# A minibinder at the edge of a dehydratase sheet

One phenylalanine on the target offered a binder two kinds of grip: a backbone available for strand pairing and an aromatic ring for nonpolar contact. It belonged to a FAS1-like dehydratase domain-containing protein from Actinomycetes, and its partner here was an 88-residue minibinder. All structures and effects on binding were computed, not measured.

Target sequence: MLNRAYIGRTVTTTTPVTVTTEAVSAFAAALGDTVDGDIAPPTFLVSITMPAVETLKDDPDFGLDYTKVLHREQSFDFARPVRVGDTVVCEITIDDIKSVAGNDILSLRAEAVDPDGARVATVTTTLFVGGTA

Starting binder: ERRSVLLLNVKTKKAKVVKIEDDEDAEEVRERALADFGEDPDNSMLAILVVKGVEDAGEKVLLNHNDDGTYIIYAVREDGSAKEIVSW

Modelled complex:
Amino acid sequence: MLNRAYIGRTVTTTTPVTVTTEAVSAFAAALGDTVDGDIAPPTFLVSITMPAVETLKDDPDFGLDYTKVLHREQSFDFARPVRVGDTVVCEITIDDIKSVAGNDILSLRAEAVDPDGARVATVTTTLFVGGTA
Amino acid sequence: ERRSVLLLNVKTKKAKVVKIEDDEDAEEVRERALADFGEDPDNSMLAILVVKGVEDAGEKVLLNHNDDGTYIIYAVREDGSAKEIVSW
């Protein structure tokens, strides 16, 4: 079971990540898309946020067993598109933990900002976490 | 705002994208999409994708799957295929 005292905490802030042509092109090609100038696909930010979310498994007080995680929902709310050459920092906050039949539904919010602190996007991730033993 | 249900069979890599219309309930579409998917439910996963704030966002999408203790992000394509983007 996840530690509910974490609700409302900012638990991870990434180092700055610079968006490269190579990363955007590889992501778009995997999606089967052509690149639209220097604009990253809207879902590109998961390549930054999801590895950061996974680091929560390394906090023994939180109690996240990452082997029991299922992705339930992924949401992106943009202030502006991400472009090649942008540098972003993501701050990850636990918005909610809801217990359901011995399992948890974990809601995480990543605020993507530029180095000046201006909002780029809010990336919300909902995970189902199995609670056996 | 655009909403979709993404489905993936992690063994066959068969995939499906089902658009959720503005007047539809996401959980009802999720249940219907899973029932209609026709794949082995023990190897199938699904997630809801929501994108807003951009005008020309592709709906090509990512599912996150924990297989063998590995976290994998897949591109789920409209042609019914899937491709691994990132794993760790």

That phenylalanine was F76. The binder's third strand ran alongside it, pairing with the target backbone from R72 to F78, while later strands covered a helical patch that included target A30, L31, V46 and M50. Each variant carried binder mutations made on the best design so far, called the working design.

## 1. L49V + E59S

Predicted binding improved with L49V + E59S. Binder L49 had rested against target T43, Q74 and F76, whereas the shorter valine only grazed the latter two. In a binder loop, E59 had lacked a steady partner, but serine settled against target P42, as did binder V51 and D56.

A closer fit around that proline may have outweighed the losses, which included the salt bridge from binder K60 to target D33. Both mutations were carried forward.

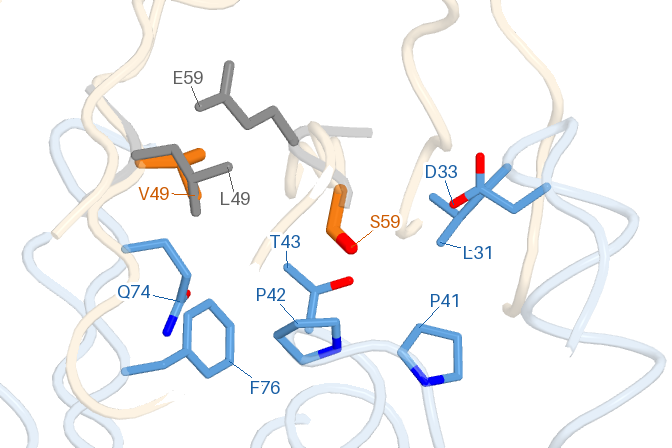
L49V and E59S near target P42, T43, Q74 and F76, with old side chains in gray, new ones in orange and target residues in blue. Dashes in these pictures mark polar contacts in a single prediction; the text follows the consensus of the predictions, so the two can differ.

## 2. G53V + V54Y + V61Y

G53V + V54Y + V61Y made the binder far weaker in the prediction. Binder G53 had skimmed target F78, V54 had touched target P42, F78 and P81, and V61 had nestled among target F27, T43 and V46.

The variant could not be placed reliably, so its contacts were unknown. Enlarging three side chains plausibly overcrowded the interface, and the working design stayed.

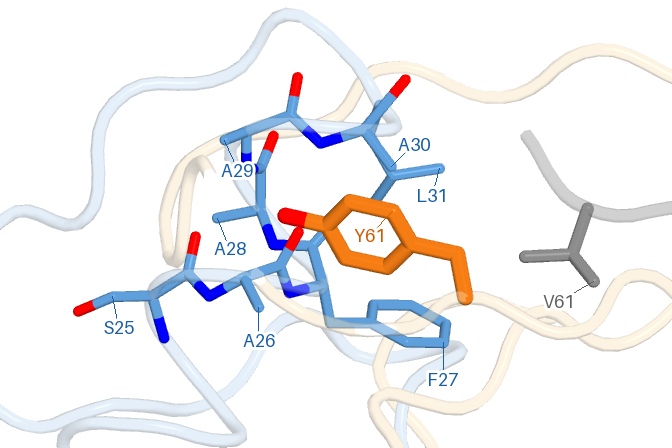
V61Y beside target F27, A30 and L31, with the variant overlaid on the earlier design's pose.

## 3. V49I + V50S + L63A

With V49I + V50S + L63A, the hold on the target was expected to weaken. Binder I49 reached target Q74, and S50 preserved valine's backbone hydrogen bonds to target Q74 and F76. Trimming binder L63 to alanine kept its links to target H71 but gave up target M50.

Losing that nonpolar contact was one possible cause, though it was not tested alone. None of the mutations was kept.

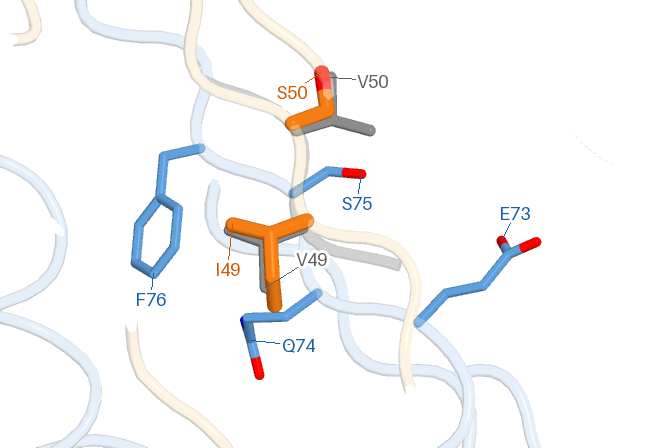
V50S and V49I along target E73, Q74, S75 and F76.

## 4. V50Y + G53Y + K83M

The modelled affinity of V50Y + G53Y + K83M was far lower than the working design's. Binder Y50 added a hydrogen bond to target E73, Y53 lay against target D77 and F78, and M83 touched target A30 as lysine had.

However, binder K52 lost its backbone hydrogen bond to target F78. The bulky rings may have pried at the paired strands, costing more than they added. The variant was dropped.

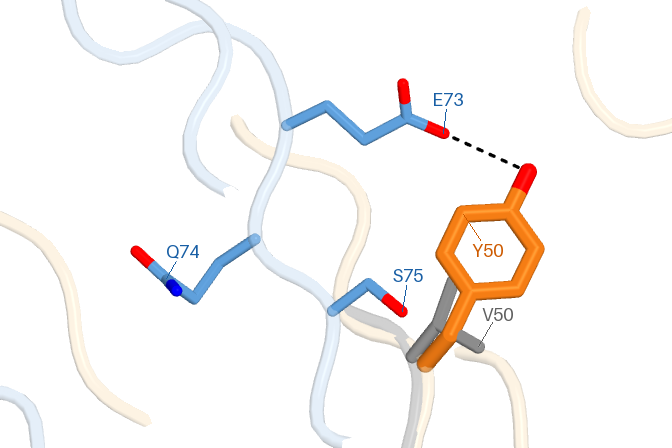
V50Y opposite target E73, Q74 and S75.

## 5. V50T + R77N

Set against the working design, V50T + R77N was predicted to be worse. Threonine, close to valine in shape, retained the strand pairing and the contact with target S75. Binder R77 had hydrogen-bonded to the backbone of target A30, but the shorter asparagine merely brushed that helix.

Binder D56 and S59 also slipped away from target P42, so either region could have been responsible. Both mutations were set aside.

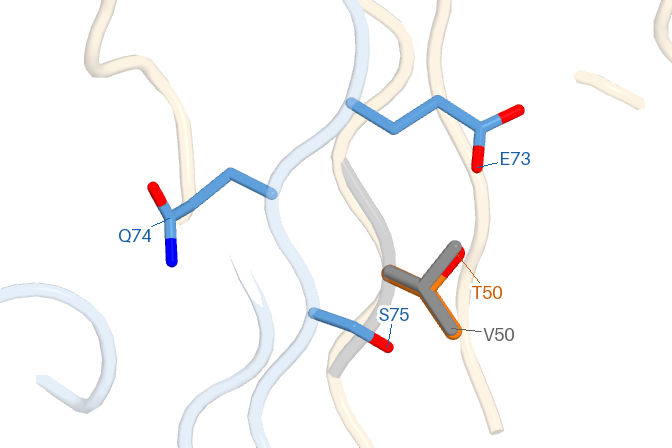
V50T next to target E73, Q74 and S75.

## 6. E27Q + V50L

The E27Q + V50L variant was computed to bind much less strongly than the working design. Binder E27 had lightly touched the oppositely charged target R72, while glutamine found no lasting partner. Binder L50 made the same contacts as valine.

Elsewhere, binder I48, S59 and H65 lost their respective links to target E73, P42 and V69. The contacts did not readily explain so large a drop, and the variant was rejected.

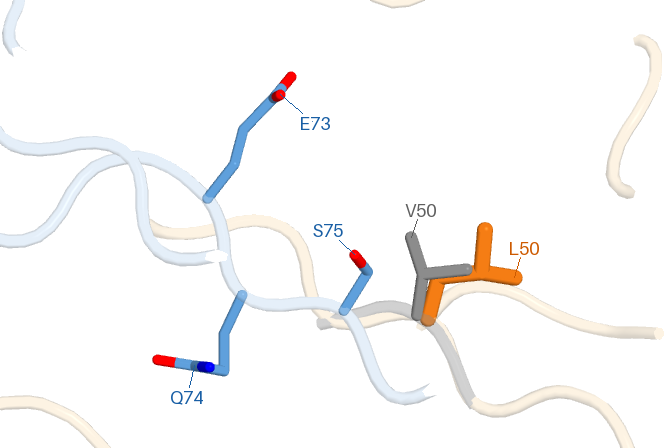
V50L facing target E73, Q74 and S75.

## 7. A47M + K60F + L63I

Modelled binding improved with A47M + K60F + L63I. At binder position 47, methionine kept target H71 and exchanged R72 for Q74. Binder I63 gave up leucine's backbone hydrogen bond to target H71, but still touched that residue and M50 and now reached V46. Binder F60 remained marginal, like the lysine before it.

Binder H65 also gained a hydrogen bond to target H71. A better fit around that histidine was a reasonable inference, and all three mutations joined the working design.

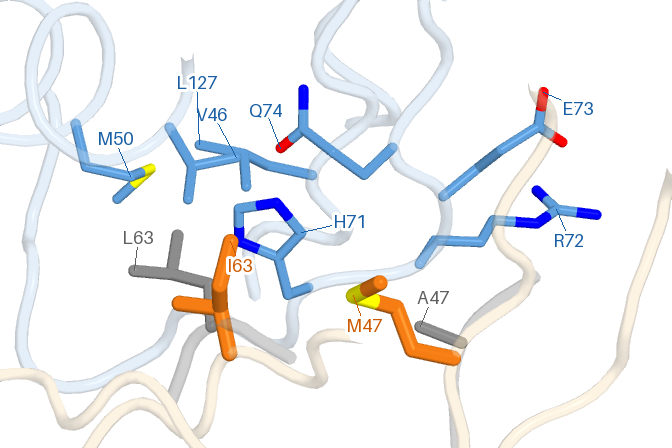
L63I and A47M among target V46, M50, H71 and Q74.

## 8. V50S + F60P + H65Q + W88R

Once V50S + F60P + H65Q + W88R was applied, the predicted grip loosened. Binder Q65 hydrogen-bonded to the backbone of target V69 but lost histidine's hold on target H71. Binder W88 had leaned on target A23 and S47, whereas arginine made no stable contact.

Binder S50 kept the strand pairing, and P60 stayed peripheral, although proline lacks a backbone NH and can unsettle a strand. The causes could not be separated, and the working design stood.

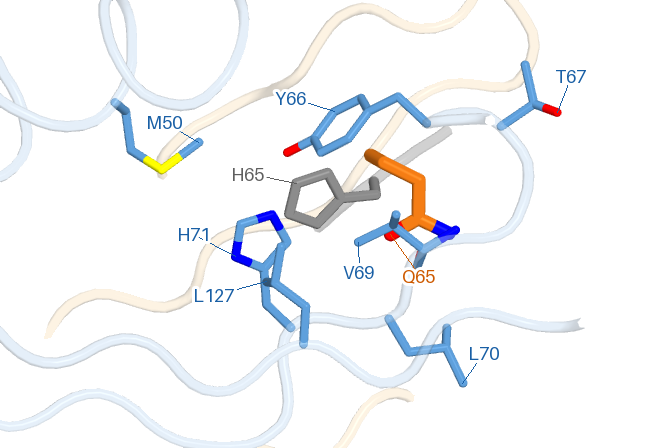
H65Q near target Y66, V69 and H71.

## 9. S59A + Y71F + I73G

Affinity appeared lower in the prediction for S59A + Y71F + I73G. Binder S59 had hydrogen-bonded to target T43, and alanine, which has no hydroxyl, lost that bonding. Glycine at binder position 73 removed the side chain that had covered target V46.

Binder F71 retained target M50 and E54 and added Y66, making the other two mutations the likelier culprits. Nothing was carried forward.

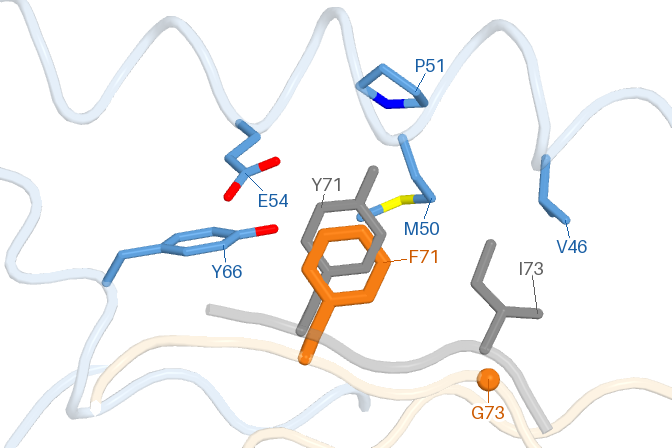
Y71F and I73G across from target V46, M50, E54 and Y66.

## 10. V54A + I73V + R77H

In the computed comparison, V54A + I73V + R77H came out about level with the working design. Binder A54 kept target P42 and F78 but lost P81, and V73 only just reached target V46. Binder H77 maintained arginine's hydrogen bond to the backbone of target A30 and also bonded to that of L31.

Small losses and gains may have cancelled. The working design was unchanged.

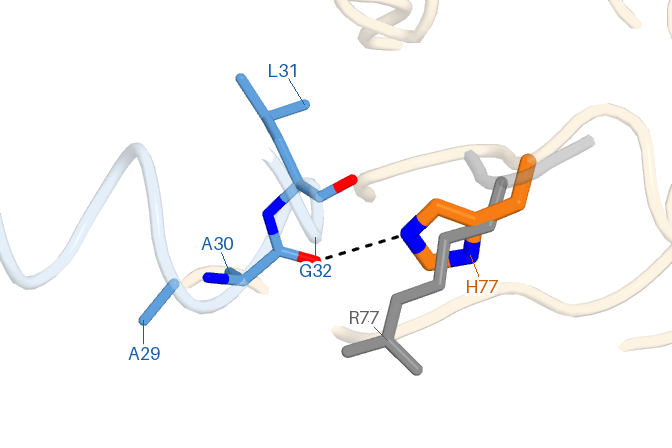
R77H beside target A29, A30, L31 and G32.

## 11. S59F + V61A + K83T

The S59F + V61A + K83T variant was predicted to bind far less strongly. Binder F59 spread over target L31, D33, P41 and P42 but forfeited serine's hydrogen bonding to T43. Binder A61 still met target F27 yet fell short of T43 and V46, and T83 drew back from target A30.

Binder H65 also lost its hydrogen bond to target H71. The new ring contacts apparently could not repay these losses, and the variant was discarded.

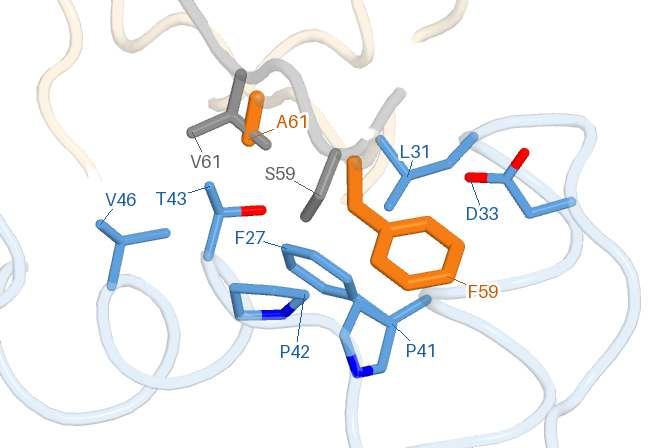
S59F and V61A around target F27, L31, P42, T43 and V46.

## 12. E27D + M47H + S59F + W88L

E27D + M47H + S59F + W88L reduced the binder's expected affinity. Binder D27 and L88 had no steady partners, ending a light touch on target R72 and the contacts with target A23 and S47. Binder H47 stayed on target H71 but traded Q74 for R72.

Binder F59 bonded to target T43 through its own backbone, though its ring probably made a poor substitute for serine's hydroxyl. These mutations were also left behind.

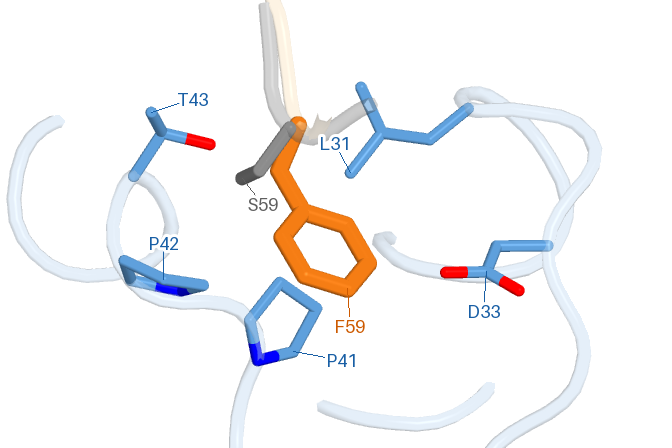
S59F near target L31, P41, P42 and T43.

## 13. I73L + R77S

With I73L + R77S in place, binding was expected to stay about the same. Leucine covered target V46 as isoleucine had, while serine lost arginine's hydrogen bond to the backbone of target A30.

That bond may have been dispensable, or offset by new contacts such as binder V61 with target L31. The working design was retained.

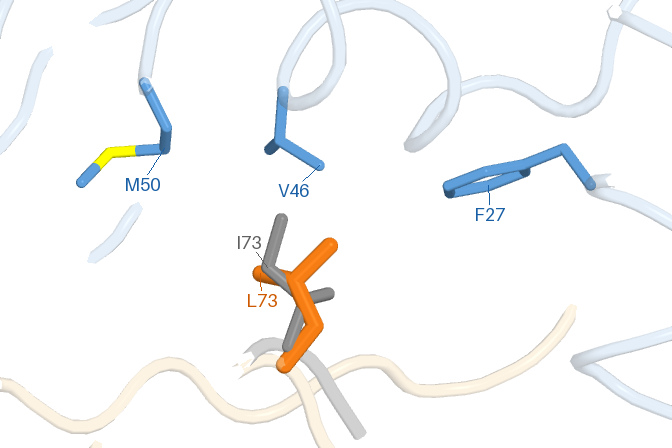
I73L facing target F27, V46 and M50.

## 14. L46A + V49L + V50S + W88R

The predicted affinity of L46A + V49L + V50S + W88R was higher than the working design's. Binder V49 had touched only target F76, and restoring leucine added target T43 and Q74. Binder R88 replaced tryptophan's packing with a salt bridge to target E54. Binder A46 still only grazed target H71, and S50 kept valine's contacts.

V50S and W88R had both appeared in weaker variants, and the salt bridge had been absent in variant 8, so context seemed to matter. All four mutations were adopted, with none singled out as the cause.

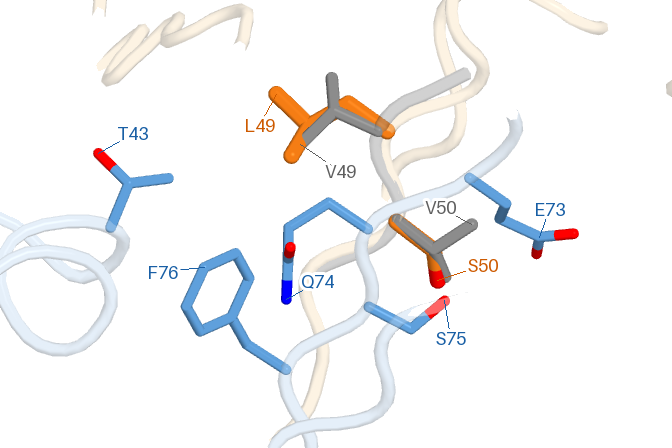
V50S and V49L alongside target T43, Q74, S75 and F76.

## 15. K52I + I63Y + A75M

Computed binding worsened sharply with K52I + I63Y + A75M. Binder I52 preserved lysine's backbone pairing with target F76 and F78, while M75 kept target L31 but lost A30. Binder Y63 still touched target M50 and H71, even adding a backbone hydrogen bond to the latter.

Binder H65, however, lost its hold on target H71, perhaps crowded out by the nearby tyrosine. The variant was not kept.

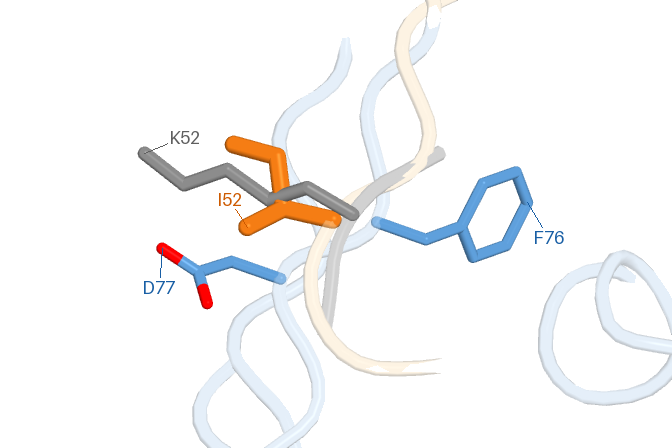
K52I beside target F76 and D77.

## 16. K52R + I63R

K52R + I63R left the binder with far weaker predicted binding. Binder R52 reproduced lysine's contacts, but R63 no longer engaged target M50 or H71, and binder H65 again let go of that histidine.

A long, charged side chain probably suited this partly nonpolar spot poorly. The working design stayed as it was.

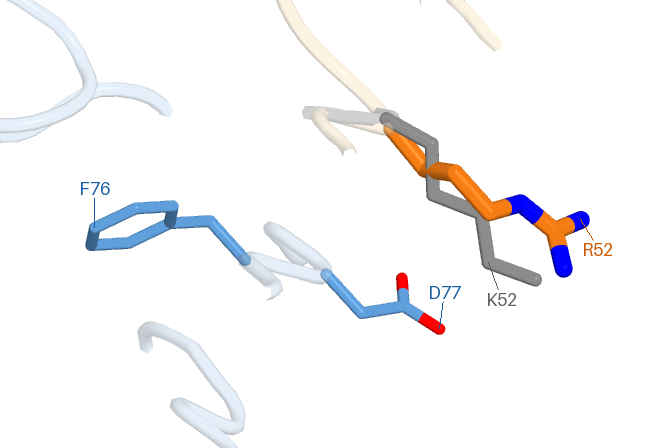
K52R next to target F76 and D77.

## The final design

Variant 14 was the best overall, with far better predicted binding than the start. It differed from the starting binder by L46A + A47M + V50S + E59S + K60F + L63I + W88R.

Final sequence: ERRSVLLLNVKTKKAKVVKIEDDEDAEEVRERALADFGEDPDNSMAMILSVKGVEDAGSFVLINHNDDGTYIIYAVREDGSAKEIVSR

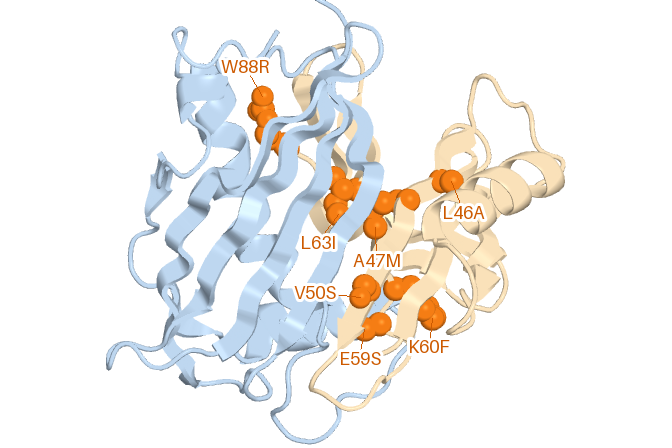
The whole final complex, with the target in pale blue, the binder in pale orange and side chains that differ from the start as orange spheres.

## What this target wants

Because mutations always came in groups, preferences at single positions remained inferences. The predictions favored a binder strand whose positions 48, 50 and 52 paired with the target backbone from R72 to F78, with leucine at 49 reaching target F76. Valine and serine both served at binder position 50, while leucine and tyrosine appeared only in much weaker variants.

Over target F27, V46 and M50, the predictions favored medium-sized aliphatic side chains, namely binder V61, I63 and isoleucine or leucine at 73. Binder M47 added cover for target H71. The best design surrounded this packing with polar links from binder S59 to target T43, binder H65 to target H71 and binder R88 to target E54. Binder position 77 was more forgiving, with histidine and serine each appearing in a variant that held level.

The predictions disfavored variants that put aromatic bulk at binder positions 53, 54, 59, 61 or 63, cut 61, 63 or 73 down to alanine or glycine, or placed a charge at 63. Overall, they favored side chains that filled the space available while leaving the strand pairing and nearby hydrogen bonds intact.